# Editing a minibinder against a bacterial DUF3224 family protein

The starting design is a helical, 79-residue minibinder that rests mainly on its fourth helix against the target, a bacterial DUF3224 family protein.

Target sequence, possibly a single domain: MKKLISKLTLSLVLFLSFGMTAEAQLAKSGKFSGTFNAAGKALAMHMLGEAPVFILAEIFGGTTNDAGSGIFHMGSFKCTFANEVVQMPKTVGNGYCTVRDADGDLFTMRASEKGSLVGSAVGATTFVHGTGKYKGITGSGWYKGTPLPEIQPGTFQITATMGGTYKLP

Starting binder: NEVKEMIRDFLNEDDLDDKEEQKKGKKIYKILAKEYGDANETLGDLIDSFKKAISNPSDFKRIVARALLREILKEIEKL

Backbone model:
């Protein structure tokens, strides 16, 4: 009886602990900070002679939250982004990024960016849409992106830090 | 002059591998930085950007590097 109770107790505690961590809830509001890493490619590029002036790109990646949980953590994302070369190599850009979380719920941010064809970029973001637990999400954020070495011809790679705040109804 | 001829050759050599791009680009960068790096802020910034473009080559960075050299030549002509 003591052995059986100990085995059942251990199994129940382990199951409850696993269930509690799997049921972590998203706070109604808060700050976030994290990282994203991405790869992309140009869908279209407009040239003035041999100089690029406009680039439409598709970008895919993953996000993490520095807290190890919460918004963005273990997310996959897709962006569609357009950059204009306003003064070689300086760019301005805008785009939309949708994040899918581990539960399959979505949120979308609009981004406005200033950057360089040869260096870092900084962006300002706002939440514009959400599904499931993100329905009615508002807030804003920032990111700073840095190019990584090209792994394959015709692609580009980015690492970035990001942060901001959000609010749910 | 010598650096302008080096630039003209580099602009026509779009089949360099990564090592050749870096090596030839660094040689051009060093001459440009020495001769024009302090001429004005615009040239200084363009020359610094060129160094960045040739330091980690890619298909896109090769295009950007050559676009930067064309801008540098235009700014030198204004001096």
């Amino acid at each position: 009886m003591k052995k059986l109770i100990s085995k059942l107790t251990l199994s129940l505690v382990l199951f409850l602990s696993f269930g509690m961590t799997a049921e972590a809830q998203l706070a109604k509001s808060g700050k976030f900070s994290g990282t994203f890493n991405a790869a992309g490619k140009a869908l279209a590029m407009h040239m003035l002679g041999e100089a690029p002036v406009f680039i439409l790109a598709e970008i895919f990646g993953g996000t993490t939250n520095d807290a190890g949980s919460g918004i963005f953590h273990m997310g996959s994302f897709k962006c569609t982004f357009a950059n204009e070369v306003v003064q070689m190599p300086k760019t301005v850009g805008n785009g939309y990024c949708t994040v899918r979380d581990a539960d399959g719920d979505l949120f979308t941010m609009r981004a406005s960016e200033k950057g360089s064809l040869v260096g870092s970029a900084v962006g300002a973001t706002t939440f514009v849409h959400g599904t499931g637990k993100y329905k009615g999400i508002t807030g804003s954020g920032w990111y700073k992106g840095t190019p990584l070495p090209e792994i394959q011809p015709g692609t580009f790679q980015i690492t970035a830090t990001m942060g901001g705040t959000y609010k749910l109804p | 002059n010598e650096v302008k001829e080096m630039i003209r050759d580099f602009l026509n050599e779009d089949d360099l591998d990564d090592k050749e791009e870096q090596k030839k680009g660094k040689k051009i960068y060093k001459i440009l930085a020495k001769e024009y790096g302090d001429a004005n802020e615009t040239l200084g910034d363009l020359i610094d950007s060129f160094k960045k473009a040739i330091s980690n080559p890619s298909d896109f960075k090769r295009i950007v590097a050559r676009a930067l050299l064309r801008e540098i030549l235009k700014e030198i002509e204004k001096l």

All structures here, and every effect of an edit on binding, are computed rather than measured.

Target residues are always marked "target"; all others are the binder's. On helix 4, F60 lies against target M45, P52, I55 and L117. I63, V64, A67 and L68 extend this nonpolar face, E71 touches target M88, and R70 forms a salt bridge with target E50. From helix 3, S49 and K52 reach target P89 and V118 respectively, while loop residue S58 meets target E150. This design is the first running best.

## F60L, V64Y and L68W

Q: F60 covers the patch around target I55, V64 touches target L117, and L68 meets target M88 and P89. What happens when the first shrinks and the others become aromatic?

A: Predicted binding is far weaker, with no reliable pose. The new rings may crowd the interface, though no edit is tested alone.

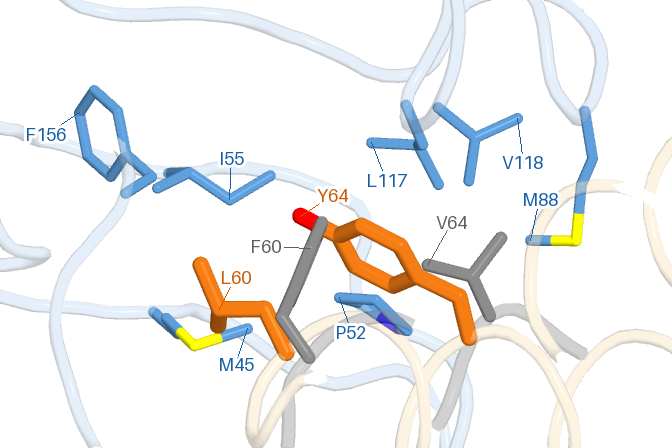
F60L and V64Y near target M45, I55 and L117, with old side chains gray, new ones orange and target residues blue. These views use one predicted model apiece and draw its polar contacts as dashes; some don't hold up in repeat predictions, and the text doesn't count them.

## I63P and E71Q

Q: I63 rests on target P52, and E71 on target M88. How do proline and glutamine compare?

A: Predicted affinity decreases sharply. Q71 keeps its contact, but P63 only grazes target M47, E50 and P52. Proline lacks a backbone hydrogen-bond donor and probably disturbs helix 4.

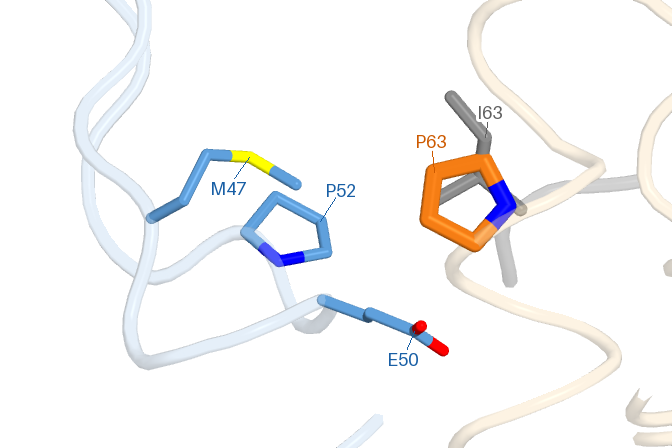
I63P beside target M47, E50 and P52.

## S49D, S58N and I63M

Q: S49 touches target P89, S58 target E150, and I63 target P52. What do longer side chains bring?

A: A predicted gain, making this variant the running best. D49 adds target V118, N58 hydrogen-bonds to target E150, and M63 settles against target M47. Flexible methionine may suit that nonpolar surface, but any of the edits could contribute.

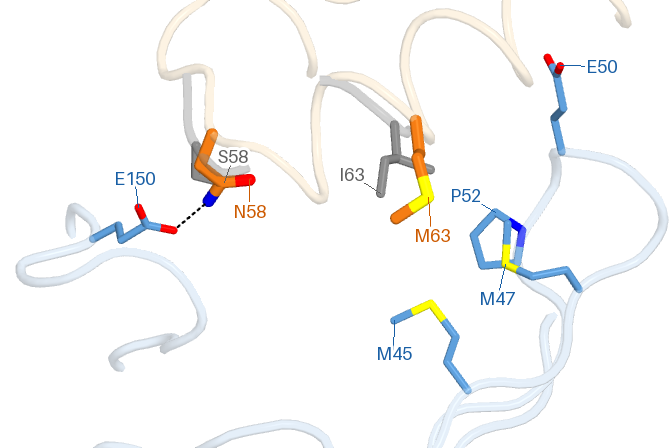
I63M and S58N with target M47, P52 and E150.

## A67G and L68F

Q: A67 nestles against target A51 and M88, and L68 against target M88 and P89. What if one loses its methyl group and the other gains a ring?

A: Computed binding goes down steeply, and the binder's placement becomes uncertain. Glycine may loosen the helix, and phenylalanine may fit poorly.

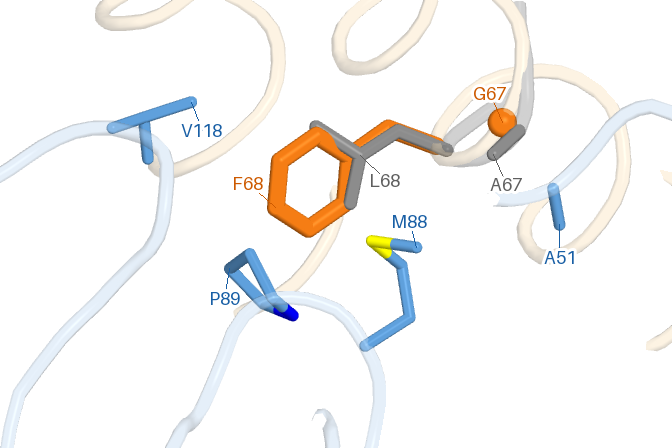
L68F and A67G, laid onto the earlier design's pose, near target A51, M88 and P89.

## K52R, V64I and L68F

Q: K52 contacts target V118, V64 target L117, and L68 target M88 and P89. How do edits that keep charge or nonpolar character fare?

A: The modelled interaction gets much weaker, and no dependable pose emerges. L68F, shared with the previous variant, is a suspect, although it is never isolated.

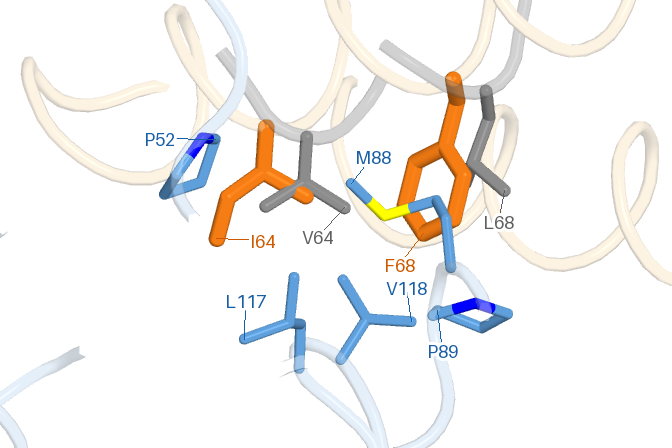
L68F and V64I near target M88, P89 and L117.

## V64T, A67E and R70L

Q: V64 meets target L117, A67 meets target A51 and M88, and R70 pairs with target E50. What follows from rearranging their polarity?

A: A large predicted loss, without a trustworthy pose. Adding an acid while removing arginine plausibly repels target E50, and threonine makes a nonpolar contact more polar.

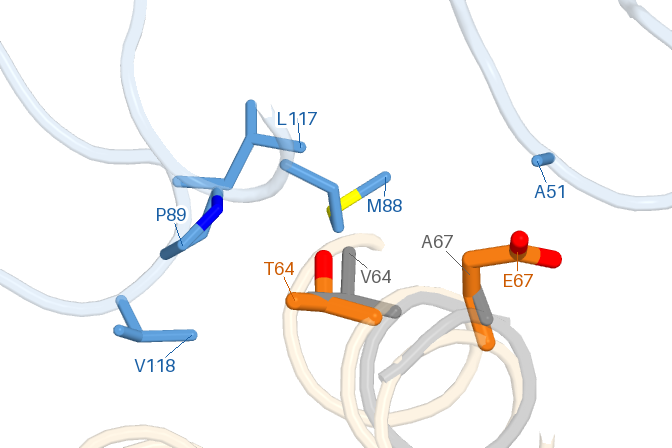
V64T and A67E near target A51, M88 and L117.

## N58S, R70K and E71Y

Q: N58 hydrogen-bonds to target E150, R70 lies along and pairs with target E50, and E71 touches target M88. Where do these edits take predicted affinity?

A: It decreases greatly. S58 keeps the hydrogen bond, K70 the salt bridge and Y71 the contact with target M88. Position 70 loses its packing and A67 slips off target M88, but these modest shifts hardly explain the drop.

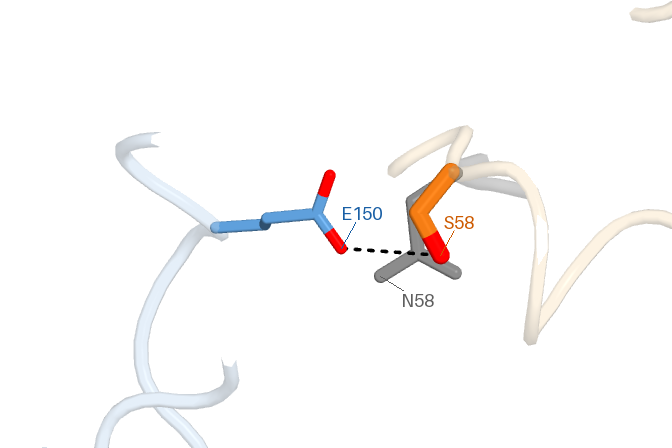
N58S beside target E150.

## L68A, R70L and E71L

Q: L68 and E71 both lean on target M88, while R70 bridges to target E50. What does an alanine with two leucines do here?

A: Predicted binding is much weaker. All three new residues merely brush the target, N58 loses its hydrogen bond, and D59 gains hydrogen bonds but approaches the like-charged target E150. Lost packing and charge pairing probably let the binder shift.

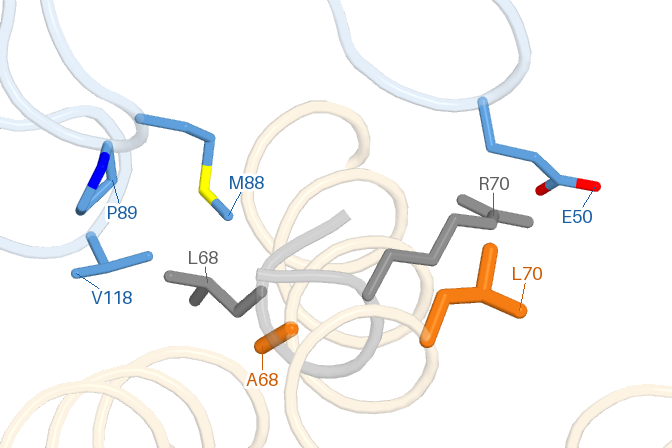
L68A and R70L near target E50, M88 and P89.

## D49V, F60L and V64W

Q: D49 touches target P89 and V118, F60 target M45, P52 and L117, and V64 target L117. What if 49 turns nonpolar and the aromatic bulk moves from 60 to 64?

A: The predicted loss is large, and the binder cannot be placed reliably. As in the first variant, a ring at 64 seems no substitute for one at 60.

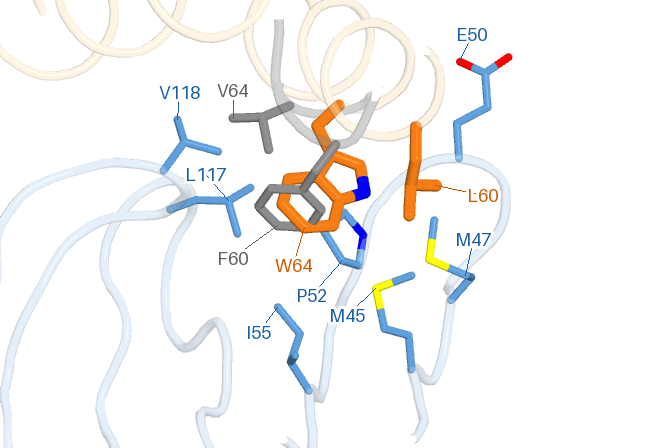
V64W and F60L among target M45, P52, I55 and L117.

## A53E and L68V

Q: A53, on helix 3, grazes target V118, and L68 sits on target M88 and P89. What comes of lengthening one and shortening the other?

A: Computed binding goes far down. E53 now presses on target V118 and V68 keeps both partners, but K52 loses target V118 and F60 loses target P52 and L117. The edits may disturb how the whole face sits.

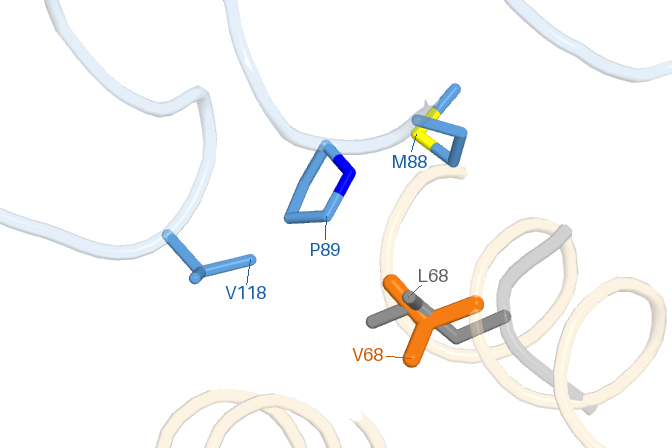
L68V beside target M88, P89 and V118.

## L46I and F60M

Q: L46, on helix 3, skims target M88, while F60 contacts target M45, P52 and L117. How do isoleucine and methionine perform?

A: Predicted binding is about the same, so the running best stays. I46 makes no lasting contact; M60 keeps phenylalanine's partners and adds target I55. A long, flexible nonpolar chain can apparently stand in for the ring.

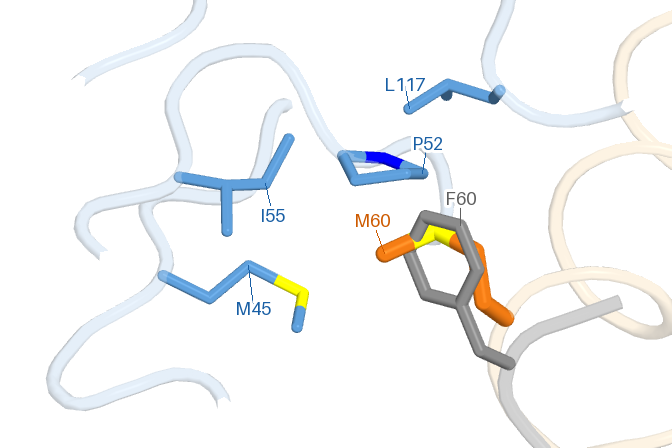
F60M against target M45, P52, I55 and L117.

## L46G, F60Y and V64M

Q: L46 lightly touches target M88, and F60 and V64 share target L117. What happens with glycine at 46 and larger residues at 60 and 64?

A: The modelled interaction gets far weaker, leaving no convincing pose. A hydroxyl in the nonpolar patch, crowding at 64 or a loosened helix 3 could each be responsible.

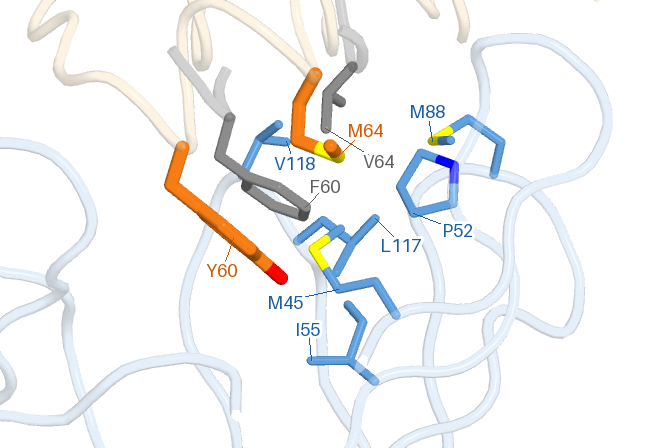
F60Y and V64M near target M45, I55 and L117.

## L46H and R70F

Q: L46 brushes target M88, and R70 pairs with target E50. What do rings at both positions do?

A: Predicted affinity decreases markedly. H46 still only brushes its neighbor, F70 scarcely reaches target E50, and N58, F60 and L68 each lose an interaction. The missing salt bridge is a likely contributor.

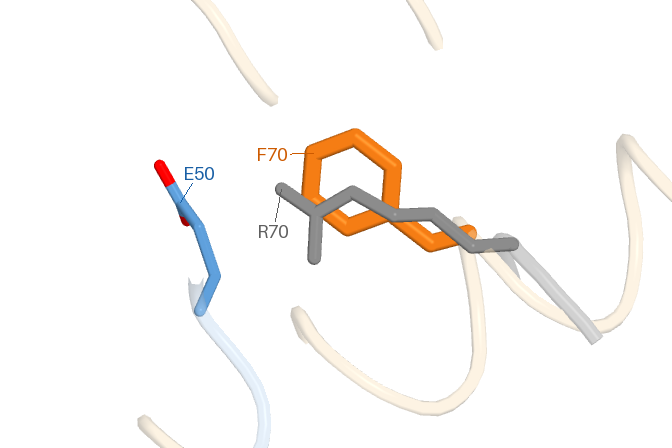
R70F beside target E50.

## L46I, A67Q and E71K

Q: L46 grazes target M88, which A67 and E71 contact more fully; A67 also meets target A51. How does this trio of edits fare?

A: Predicted binding is weaker. I46 has no stable contact, while Q67 and K71 hydrogen-bond to the backbones of target E50 and M88 respectively. These bonds may not repay the cost of stripping water from polar groups.

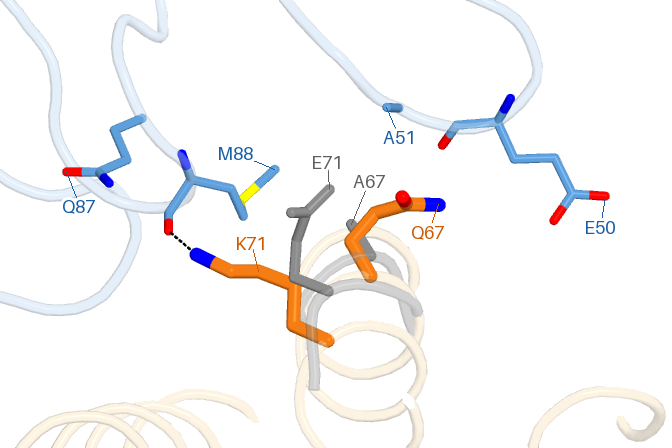
A67Q and E71K near target E50, A51 and M88.

## G25F and L46Y

Q: G25, on helix 2, has no regular target contact, and L46 just reaches target M88. What do aromatic residues do here?

A: Computed binding goes up, and both edits join the running best. F25 stays off the target, and Y46 lightly touches target Q87 and M88. M63 gains target P52, and V64 takes over target V118 from D49. The benefit may be indirect, through a small change in seating.

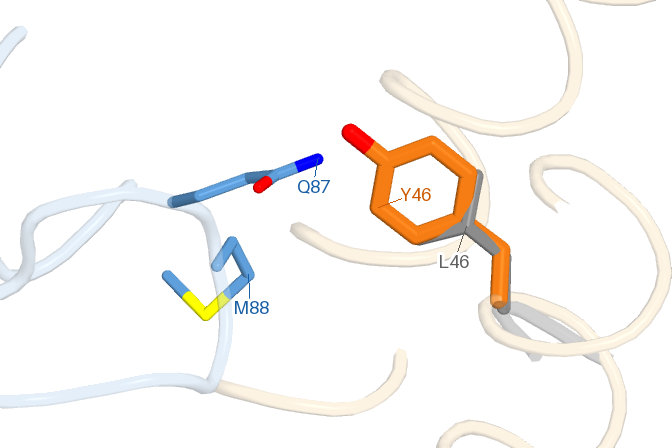
L46Y beside target Q87 and M88.

## Y46W, L68D and E71D

Q: Y46 skims target Q87 and M88, L68 rests on target M88, and E71 now only grazes it. What do tryptophan and two aspartates bring?

A: A large predicted loss, with the pose unresolved. Aspartate is a poor helix former, and at 68 it probably puts charge where nonpolar packing is needed.

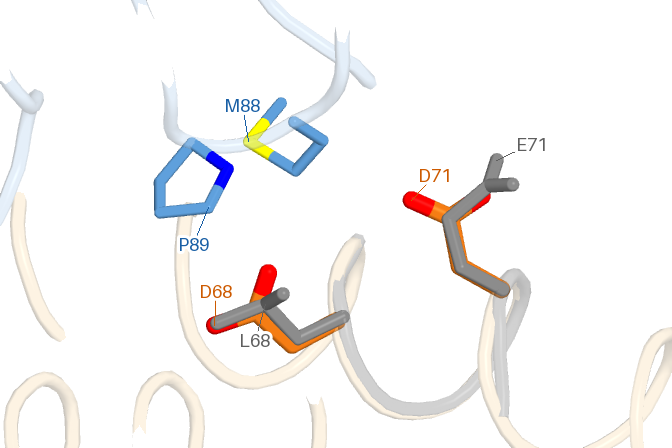
L68D and E71D, laid onto the earlier design's pose, near target M88 and P89.

## V64R and L68V

Q: V64 lies against target L117 and V118, and L68 against target M88. What is the effect of arginine and valine?

A: Predicted binding is far weaker, and no credible placement is found. Arginine is likely too long and polar for this spot, and L68V has accompanied a large loss before.

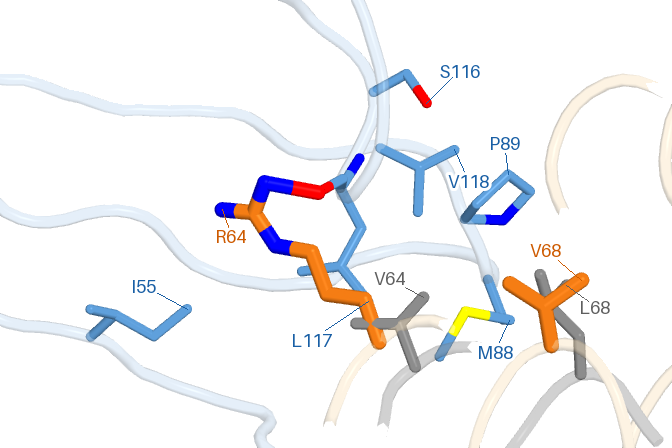
V64R and L68V near target M88, L117 and V118.

## Q22D, A39V and K61Q

Q: Q22 on helix 2, A39 in a loop and K61 on helix 4 all lack consistent target contacts. What does editing them do?

A: Predicted affinity increases, and the variant becomes the running best. Q61 hydrogen-bonds to the backbone of target L117, and target V118 passes from V64 back to D49. The new bond is the most direct explanation, though D22 and V39, still off the target, might help through the fold.

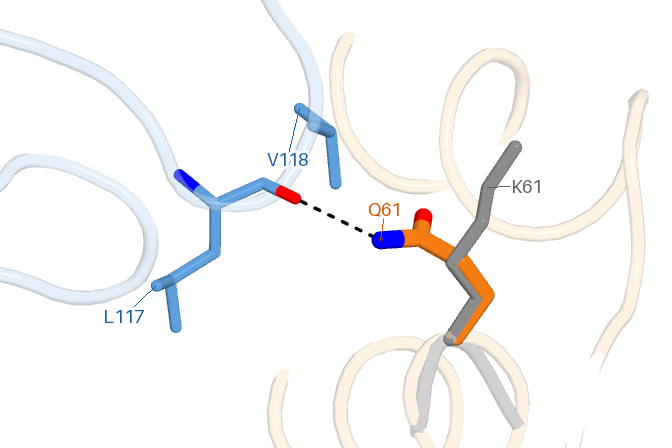
K61Q beside target L117 and V118.

## The overall best design

The best design carries Q22D, G25F, A39V, L46Y, S49D, S58N, K61Q and I63M. Its predicted binding is far stronger than the starting design's, and its interface is modelled with confidence.

Final binder: NEVKEMIRDFLNEDDLDDKEEDKKFKKIYKILAKEYGDVNETLGDYIDDFKKAISNPNDFQRMVARALLREILKEIEKL

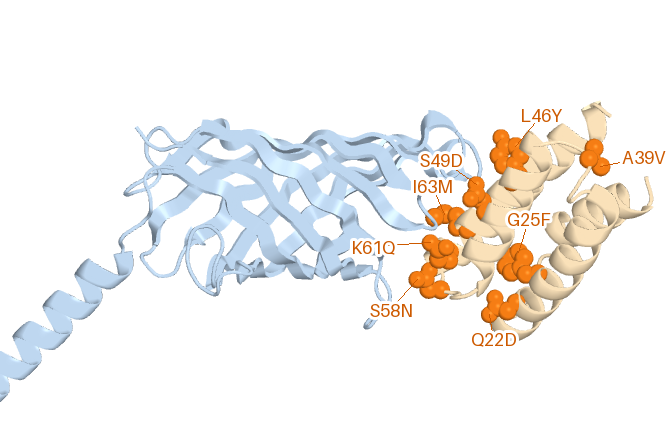
The final complex, with the target pale blue, the binder pale orange and side chains that differ from the start as orange spheres.

## What this target wants

The predictions favor a closely fitted nonpolar face on helix 4. That means phenylalanine or methionine at 60 for target M45, I55 and L117, and methionine at 63 for target M45, M47 and P52. Compact V64 suits target L117, small A67 suits target A51 and M88, and L68 covers target M88.

Around this core they favor polar partners: R70 for target E50, N58 for target E150 and Q61 for the backbone of target L117, with D49 and K52 lying against target V118.

They disfavor proline or glycine in helix 4, larger or polar residues at 64, acids at 67 or 68, and replacing L68 or R70, even with similar residues. Because the edits came in groups, each single-position preference remains an inference.